Client: What is the target, and how does the starting design sit on it?

Consultant: The target is a Paenibacillus stress protein, possibly just one domain: MYEHLVLLKVKDSFTAEQREETVKKALAFKEEVPGILGISAGVIETENPQHKQGFALALRLTFEDKQACLHYDAHPAHQAFLKEVGPYIEEIIIADYPF

Client: And the binder is this nanobody, numbered sequentially rather than by an antibody scheme: QVQLQESGGGLVQPGGSLTLSCAASGYTAYILAMGWFRQAPGKENEGVAAINIYDGSTTYADSVKGRFTISRDNAKDTVYLRMNSLKPEDTAIYYCASKYSSGLDFGDYDYWGQGTQVTVSS

Here is the predicted structure of the unmutated complex.
């Protein structure tokens, strides 16, 4: 199996409503993208600023294998998501690992 | 994670033009900015141009403003550097770079290409 963790830092102009909509769109990937075994996503609630470093959204995708994760990167659903959200993203942290 | 490959370098006369290409592959969806850098013999690496992948904003070094244009292909993971009115001082190895942050300053680039030589001979 292959884990894909993503943290998003977003512009202040990206509203709380837009952040919640982004979470809902990410969760829909489970039904749209082949090879996703599990997904979670959320608005980060970490209270200590030193622990979250300004990051606002977290995504966790579990894939069947690394190849499924690579296909997700280029998948039309993922590309459409980034076309909509990408103008508001300031920084991305990615952690990928097999298990 | 991301591989970058430059092309389009070569020998050109002063006043001439050249277009460099940089093709990105691998996990390219999360690239937020790409830039061009150059290193002349005996000099430090310097930023030349940068573009934000999703909002299209650009920045240029003062030494190339009005002569160089950075652009991207909407259908491909490719950025270009069109270089006009080339001068001998533009002679350098040109590197493509990418990062996972949207700032257009020339700091903190994560992934780098191997470089392509541009030579402007008088």
């Amino acid at each position: 199996m292959y884990e894909h963790l993503v943290l998003l830092k977003v512009k202040d102009s990206f509203t709380a409503e837009q952040r919640e909509e982004t979470v809902k769109k990410a969760l829909a990937f489970k039904e749209e993208v082949p090879g996703i075994l599990g997904i979670s996503a959320g608005v980060i609630e970490t209270e200590n600023p030193q622990h979250k470093q300004g990051f606002a959204l977290a995504l966790r995708l579990t894939f069947e294998d690394k190849q499924a994760c690579l296909h997700y990167d280029a998948h039309p659903a993922h590309q459409a998501f980034l076309k909509e959200v990408g103008p508001y993203i300031e920084e991305i942290i990615i952690a990928d690992y097999p298990f | 994670q991301v591989q970058l490959q430059e092309s389009g370098g070569g020998l050109v006369q002063p006043g001439g033009s050249l277009t460099l290409s940089c093709a990105a592959s691998g996990y390219t969806a999360y690239i937020l900015a790409m830039g061009w850098f150059r290193q002349a013999p005996g000099k430090e690496n310097e930023g030349v141009a940068a573009i934000n992948i999703y909002d299209g904003s650009t920045t240029y070094a003062d030494s190339v403003k009005g002569r160089f244009t950075i652009s991207r292909d909407n259908a491909k993971d490719t950025v270009y550097l069109r270089m006009n009115s080339l001068k001998p001082e533009d002679t350098a190895i040109y590197y493509c770079a990418s990062k996972y942050s949207s700032g257009l300053d020339f700091g903190d680039y994560d992934y780098w290409g191997q470089g392509t030589q541009v030579t402007v001979s008088s």

Consultant: Every structure and binding effect here is a prediction from modelling, not a measurement. In the binder's CDR1 loop, Tyr27 lies against a target helix, the backbones of Thr28 and Ala29 hydrogen-bond to target Asp73, and Tyr30 and Leu32 reach the target's strands. Tyr54 in CDR2 rests on another helical stretch, while CDR3 pairs its backbone with a target strand.

Client: With tyrosine 100 to tryptophan and serine 101 to phenylalanine, does the variant still hold on as well?

Consultant: No, predicted binding is far weaker. Binder Tyr100 pairs backbones with target Ile92 and packs against Ile92 and Ile94, while Ser101 touches target Glu91. The variant has no reliable placement, perhaps because larger rings crowd the strand.

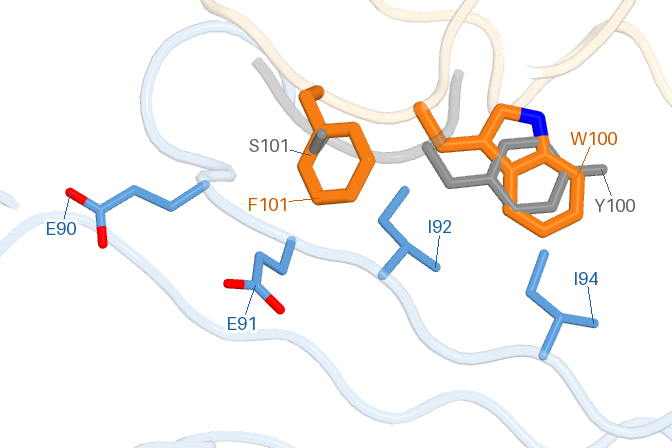
Tyrosine 100 to tryptophan and serine 101 to phenylalanine by target Glu91, Ile92 and Ile94, with old side chains gray, new ones orange and target residues blue. Here and below, any dashes link polar atoms that lie close in one sampled model; a bond that most other predictions lack is treated as absent in the text.

Client: True or false: threonine 28 to glutamate with tyrosine 100 to threonine strengthens binding.

Consultant: False; modelled binding weakens. Thr100 keeps the backbone bond to target Ile92 but loses the ring's packing. Binder positions 28 and 29 both lose their bonds to target Asp73, whose negative charge may repel the glutamate.

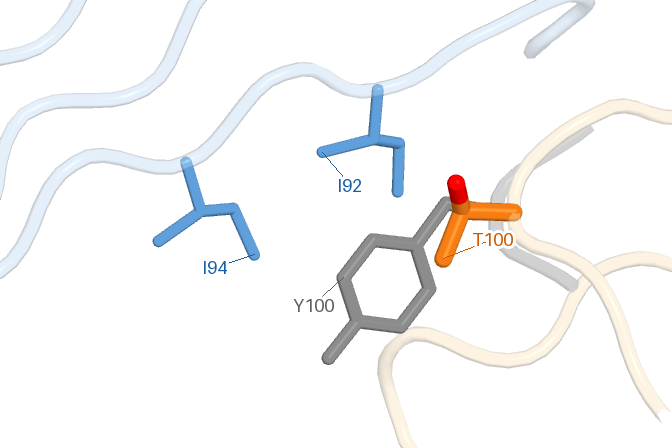
Tyrosine 100 to threonine beside target Ile92 and Ile94.

Client: Up, down or flat after asparagine 52 to glycine and tyrosine 54 to phenylalanine?

Consultant: Down, in the prediction. Phe54 covers target Leu82, Gly86 and Pro87 just as tyrosine does, and position 52 has no steady contact either way, so the contacts leave this unexplained.

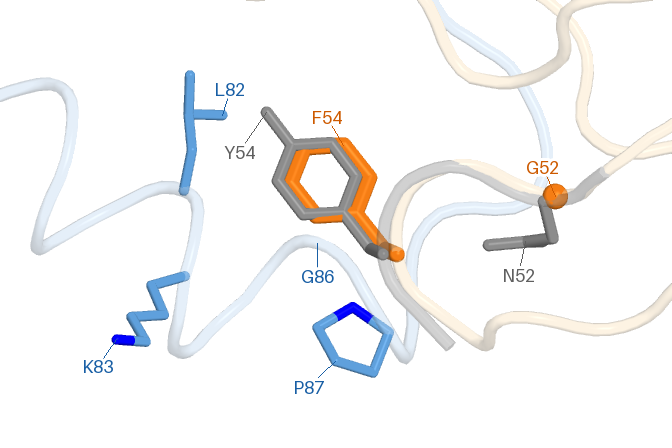
Asparagine 52 to glycine and tyrosine 54 to phenylalanine near target Leu82, Gly86 and Pro87.

Client: Does the grip survive tyrosine 54 to tryptophan and serine 102 to glycine?

Consultant: It is predicted to weaken, with no dependable pose. Binder Ser102 normally pairs backbones with target Glu90. Glycine might loosen that stretch, or tryptophan might fit the helix poorly.

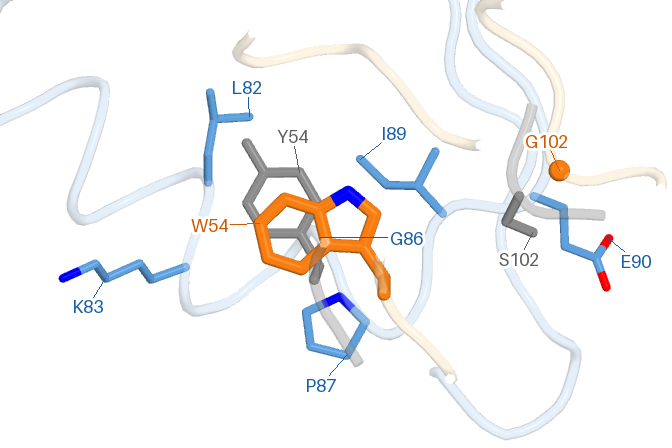
Tyrosine 54 to tryptophan and serine 102 to glycine near target Leu82, Pro87 and Glu90.

Client: True or false: tyrosine 30 to phenylalanine plus tyrosine 100 to isoleucine helps.

Consultant: False; computed binding falls sharply and the placement becomes uncertain. Binder Tyr30 hydrogen-bonds to target His4 and His78 and packs against Val6, Ile92 and Ile94. Phenylalanine lacks the hydroxyl for those bonds, though losing the ring at 100 could also matter.

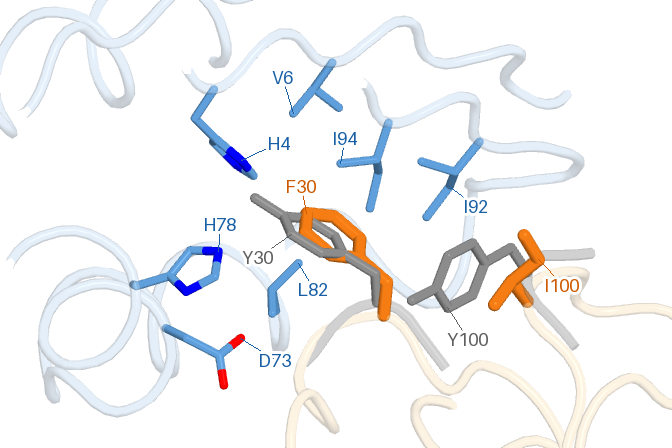
Tyrosine 30 to phenylalanine and tyrosine 100 to isoleucine among target His4, His78, Ile92 and Ile94.

Client: Which way does binding go with leucine 32 to tyrosine and tyrosine 54 to isoleucine?

Consultant: Far down, the prediction says, without a trustworthy pose. Binder Leu32 nestles against target Ile89, Glu91 and Ile92, where tyrosine may be too large. Isoleucine also removes the flat ring that covers target Gly86 and Pro87.

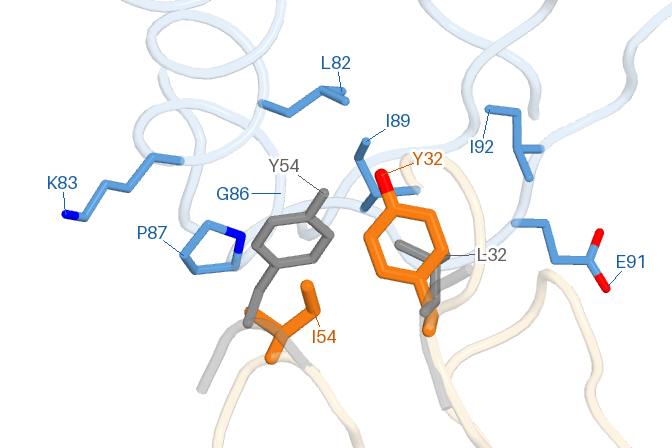
Leucine 32 to tyrosine and tyrosine 54 to isoleucine near target Gly86, Pro87, Ile89 and Ile92.

Client: Does it hold as well with tyrosine 30 to glutamine and leucine 32 to phenylalanine?

Consultant: No, it is expected to hold far less well, and no convincing arrangement emerges. Glutamine can hydrogen-bond but lacks Tyr30's broad packing surface, and a ring at 32 may again crowd the target strand.

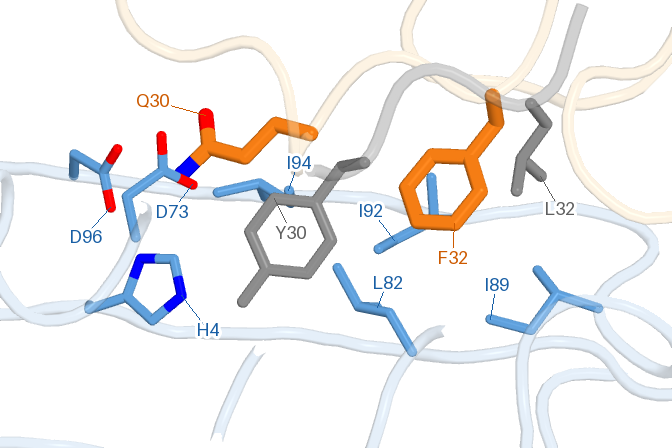
Tyrosine 30 to glutamine and leucine 32 to phenylalanine near target His4, Ile89 and Ile92.

Client: True or false: tyrosine 27 to phenylalanine with serine 101 to arginine tightens binding.

Consultant: True, predicted binding improves, and this becomes the parent sequence. The partners are unchanged: target Cys69, Leu70 and Asp73 for Phe27, and Glu91 for Arg101. A less polar ring may suit that helix, and arginine complements glutamate's charge, but neither effect is isolated.

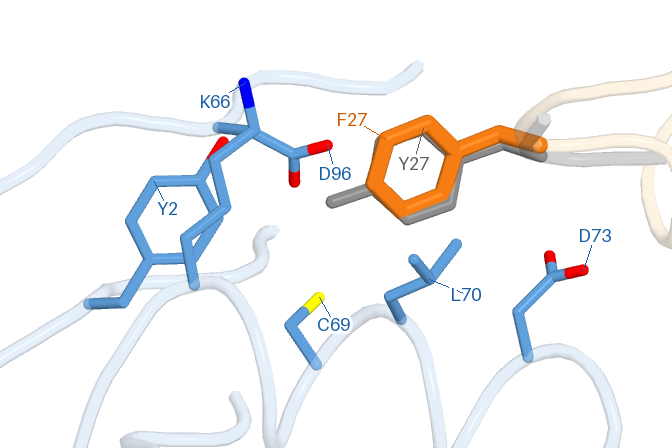
Tyrosine 27 to phenylalanine against target Cys69, Leu70 and Asp73.

Client: Up, down or flat for threonine 28 to isoleucine and glycine 103 to asparagine?

Consultant: Up in the model, so both join the parent sequence. Ile28 keeps the backbone bond to target Asp73, and position 103 makes no lasting contact before or after. The contacts offer no reason for the gain.

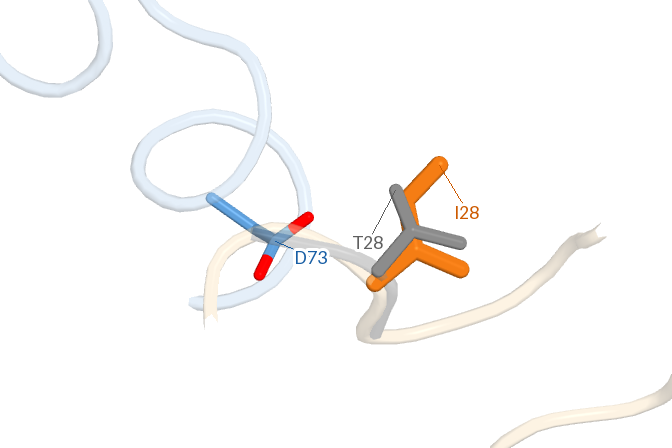
Threonine 28 to isoleucine beside target Asp73.

Client: Is the hold as good with leucine 32 to tyrosine and serine 102 to threonine?

Consultant: No, it is predicted to be much poorer, with no credible pose. Every aromatic tried at 32 has accompanied that result, suggesting limited room by target Ile89 and Ile92. Threonine's extra methyl could also disturb the pairing with target Glu90.

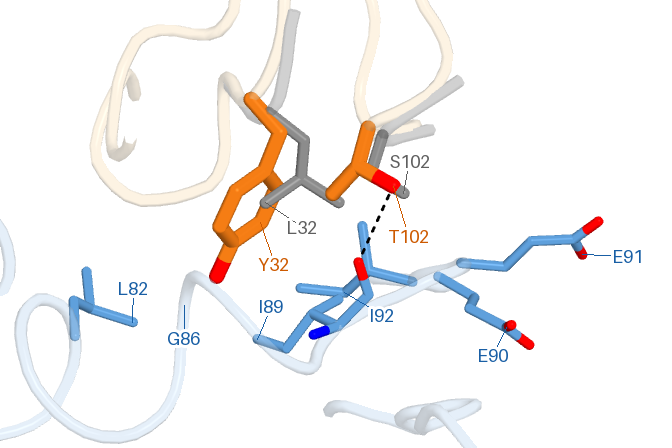
Leucine 32 to tyrosine and serine 102 to threonine near target Ile89, Glu90 and Ile92.

Client: True or false: tyrosine 54 to glycine plus aspartate 55 to asparagine improves binding.

Consultant: False; modelled binding is far weaker. Glycine gives up all of Tyr54's packing on target Leu82, Lys83, Gly86 and Pro87, the likelier cause. Neutral Asn55 also loses aspartate's faint contact with target Lys11.

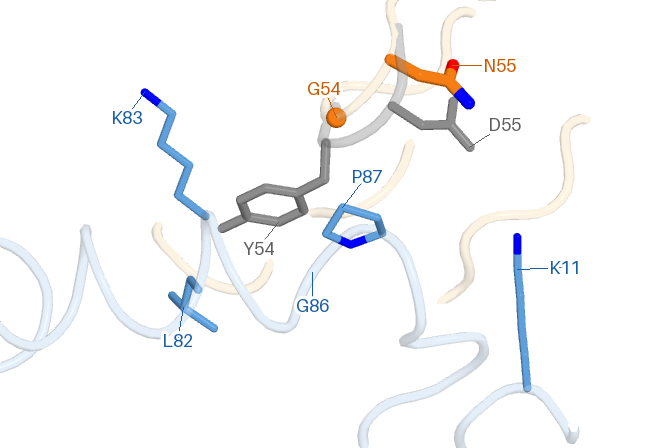
Tyrosine 54 to glycine and aspartate 55 to asparagine near target Lys11, Leu82 and Pro87.

Client: Where does binding move with glycine 26 to asparagine and alanine 29 to isoleucine?

Consultant: Steeply down, as computed. Position 26 loses its light touch on the target. Ile29 reaches target His78 and Leu82, and binder Tyr30 gains a bond to target Asp73, but the backbone bonds from 28 and 29 to Asp73 disappear. Phe27 also leaves target Lys66 and Cys69, so the added bulk seems to displace the loop.

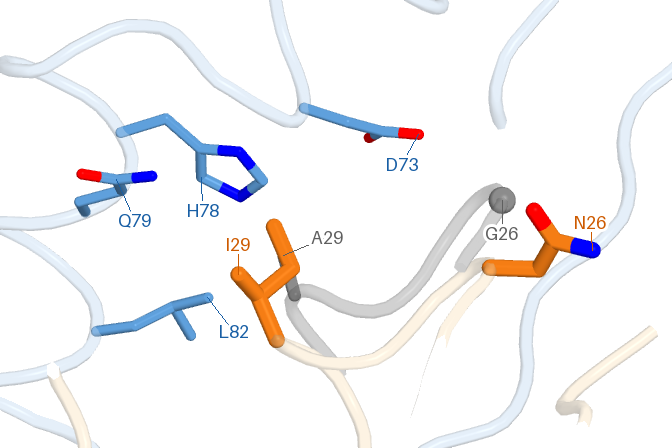
Glycine 26 to asparagine and alanine 29 to isoleucine near target Asp73, His78 and Leu82.

Client: Does it hold as well after phenylalanine 27 to tyrosine and arginine 101 to threonine?

Consultant: No, the predicted hold is far weaker. Tyr27 misses target Lys66, which Phe27 now reaches. Thr101 still touches target Glu91 but cannot form the salt bridge that Arg101 makes in this comparison. Either loss could contribute.

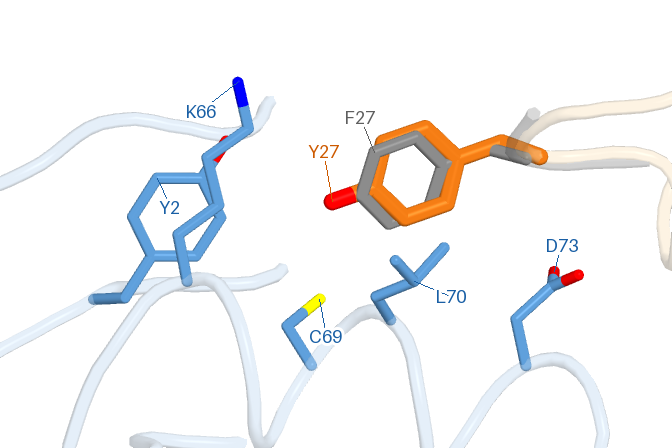
Phenylalanine 27 to tyrosine by target Lys66, Cys69, Leu70 and Asp73.

Client: True or false: alanine 29 to asparagine with tyrosine 30 to asparagine strengthens binding.

Consultant: False; it weakens in the prediction. Asn29 adds hydrogen bonds to target Asp73, but Asn30 keeps only the packing on target Ile92 and Ile94 and loses both histidine bonds. The new bonds apparently cannot make up for the tyrosine.

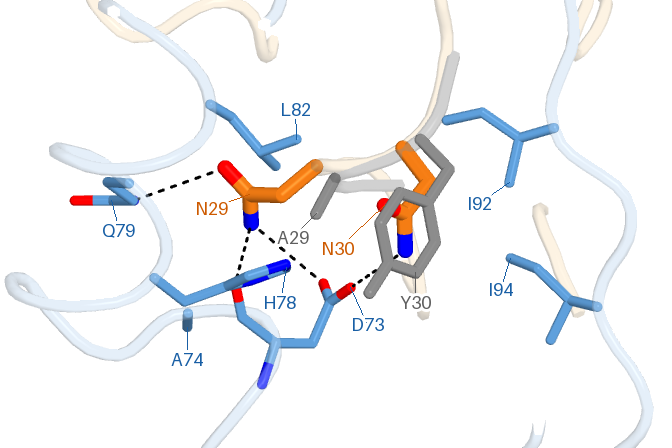
Alanine 29 to asparagine and tyrosine 30 to asparagine near target Asp73, His78, Ile92 and Ile94.

Client: Up, down or flat with aspartate 55 to glutamate and serine 57 to arginine?

Consultant: Up, by prediction, and the parent sequence takes both. Asp55 only grazes target Lys11, whereas Glu55, one carbon longer, forms a salt bridge with it and packs against target Pro87. That plausibly explains the gain, although Arg57, which like serine has no steady contact, could help indirectly.

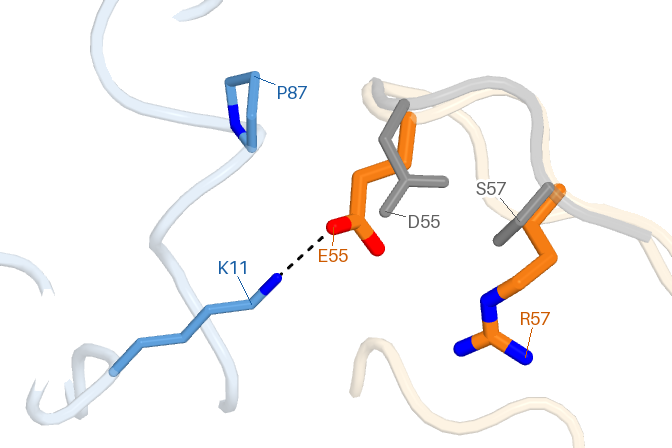
Aspartate 55 to glutamate and serine 57 to arginine near target Lys11 and Pro87.

Client: Is the grip maintained with glycine 26 to alanine and tyrosine 100 to threonine?

Consultant: No, the computed grip is much weaker. Thr100 again keeps its backbone bond but stops packing on target Ile92 and Ile94. Ala26 loses glycine's slight contact, and binder Phe27 slips off target Lys66, Cys69 and Asp73, hinting that the loop needs glycine's flexibility.

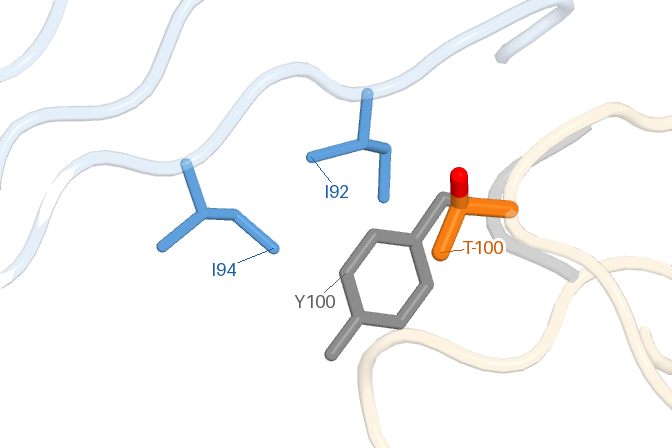
Tyrosine 100 to threonine next to target Ile92 and Ile94.

Client: True or false: phenylalanine 27 to leucine plus alanine 29 to lysine improves binding.

Consultant: False; expected binding drops greatly. Of phenylalanine's four target partners, Leu27 keeps only Asp73. Lys29 reaches target Gln79 but loses the backbone bond to Asp73 and forms no salt bridge, despite the opposite charges.

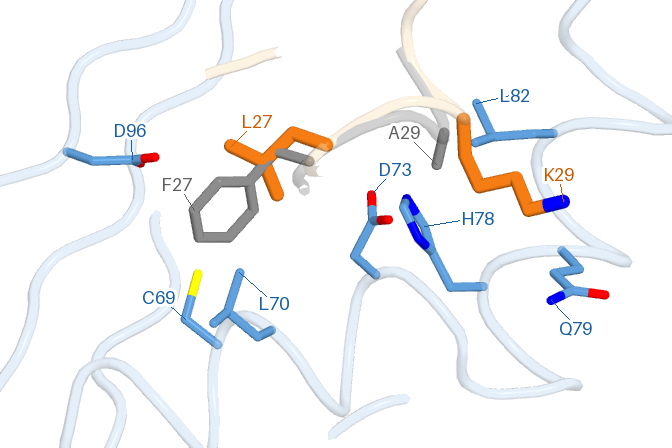
Phenylalanine 27 to leucine and alanine 29 to lysine near target Cys69, Leu70, Asp73 and Gln79.

Client: Up, down or flat after glycine 26 to arginine and tyrosine 30 to alanine?

Consultant: Far down in the model. Arg26 finds no steady partner, and Ala30 merely brushes target Ile92 and Ile94, abandoning the histidines and Val6. The loop appears to shift: binder Phe27 gains a backbone bond to target Asp73 as Ala29 loses its own, and Phe27 leaves target Lys66 and Cys69.

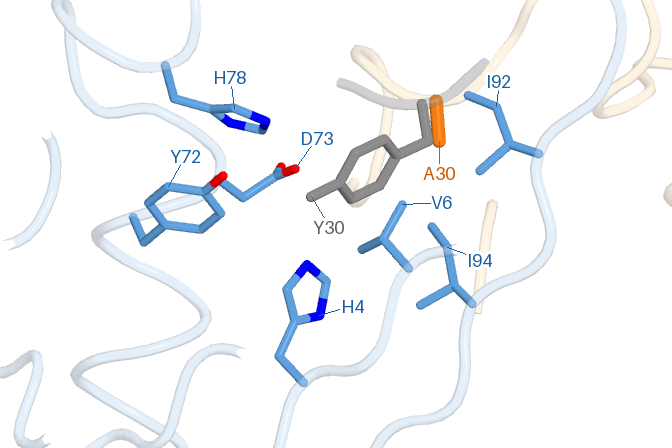
Tyrosine 30 to alanine among target His4, Val6, His78, Ile92 and Ile94.

Client: Which design comes out best overall?

Consultant: The one carrying Phe27, Ile28, Glu55, Arg57, Arg101 and Asn103, with a confidently modelled interface and far better predicted binding than the start: QVQLQESGGGLVQPGGSLTLSCAASGFIAYILAMGWFRQAPGKENEGVAAINIYEGRTTYADSVKGRFTISRDNAKDTVYLRMNSLKPEDTAIYYCASKYRSNLDFGDYDYWGQGTQVTVSS

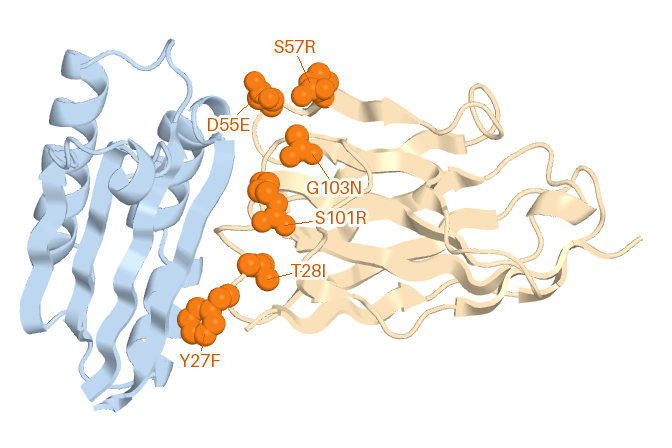
The whole final complex, target pale blue and binder pale orange, with side chains that differ from the start as orange spheres.

Client: So what does this target want from a binder?

Consultant: Substitutions came in pairs, so individual preferences are inferences. The predictions favor binder Tyr30 bonding to target His4 and His78, Tyr100 covering target Ile92 and Ile94, and Tyr54 lying over target Gly86 and Pro87. They favor phenylalanine at 27 against the target helix, leucine at 32, and small residues at 26 and 29, which seem to preserve the loop's backbone bonds to target Asp73. Ser102 maintains the strand pairing with target Glu90.

Complementary charges also look useful: binder Glu55 for target Lys11, and Arg101 near target Glu91, though the latter salt bridge appears only in some models. The predictions argue against shrinking the interface rings, putting aromatics at 32, or adding bulk at 26 and 29, even when it creates new contacts.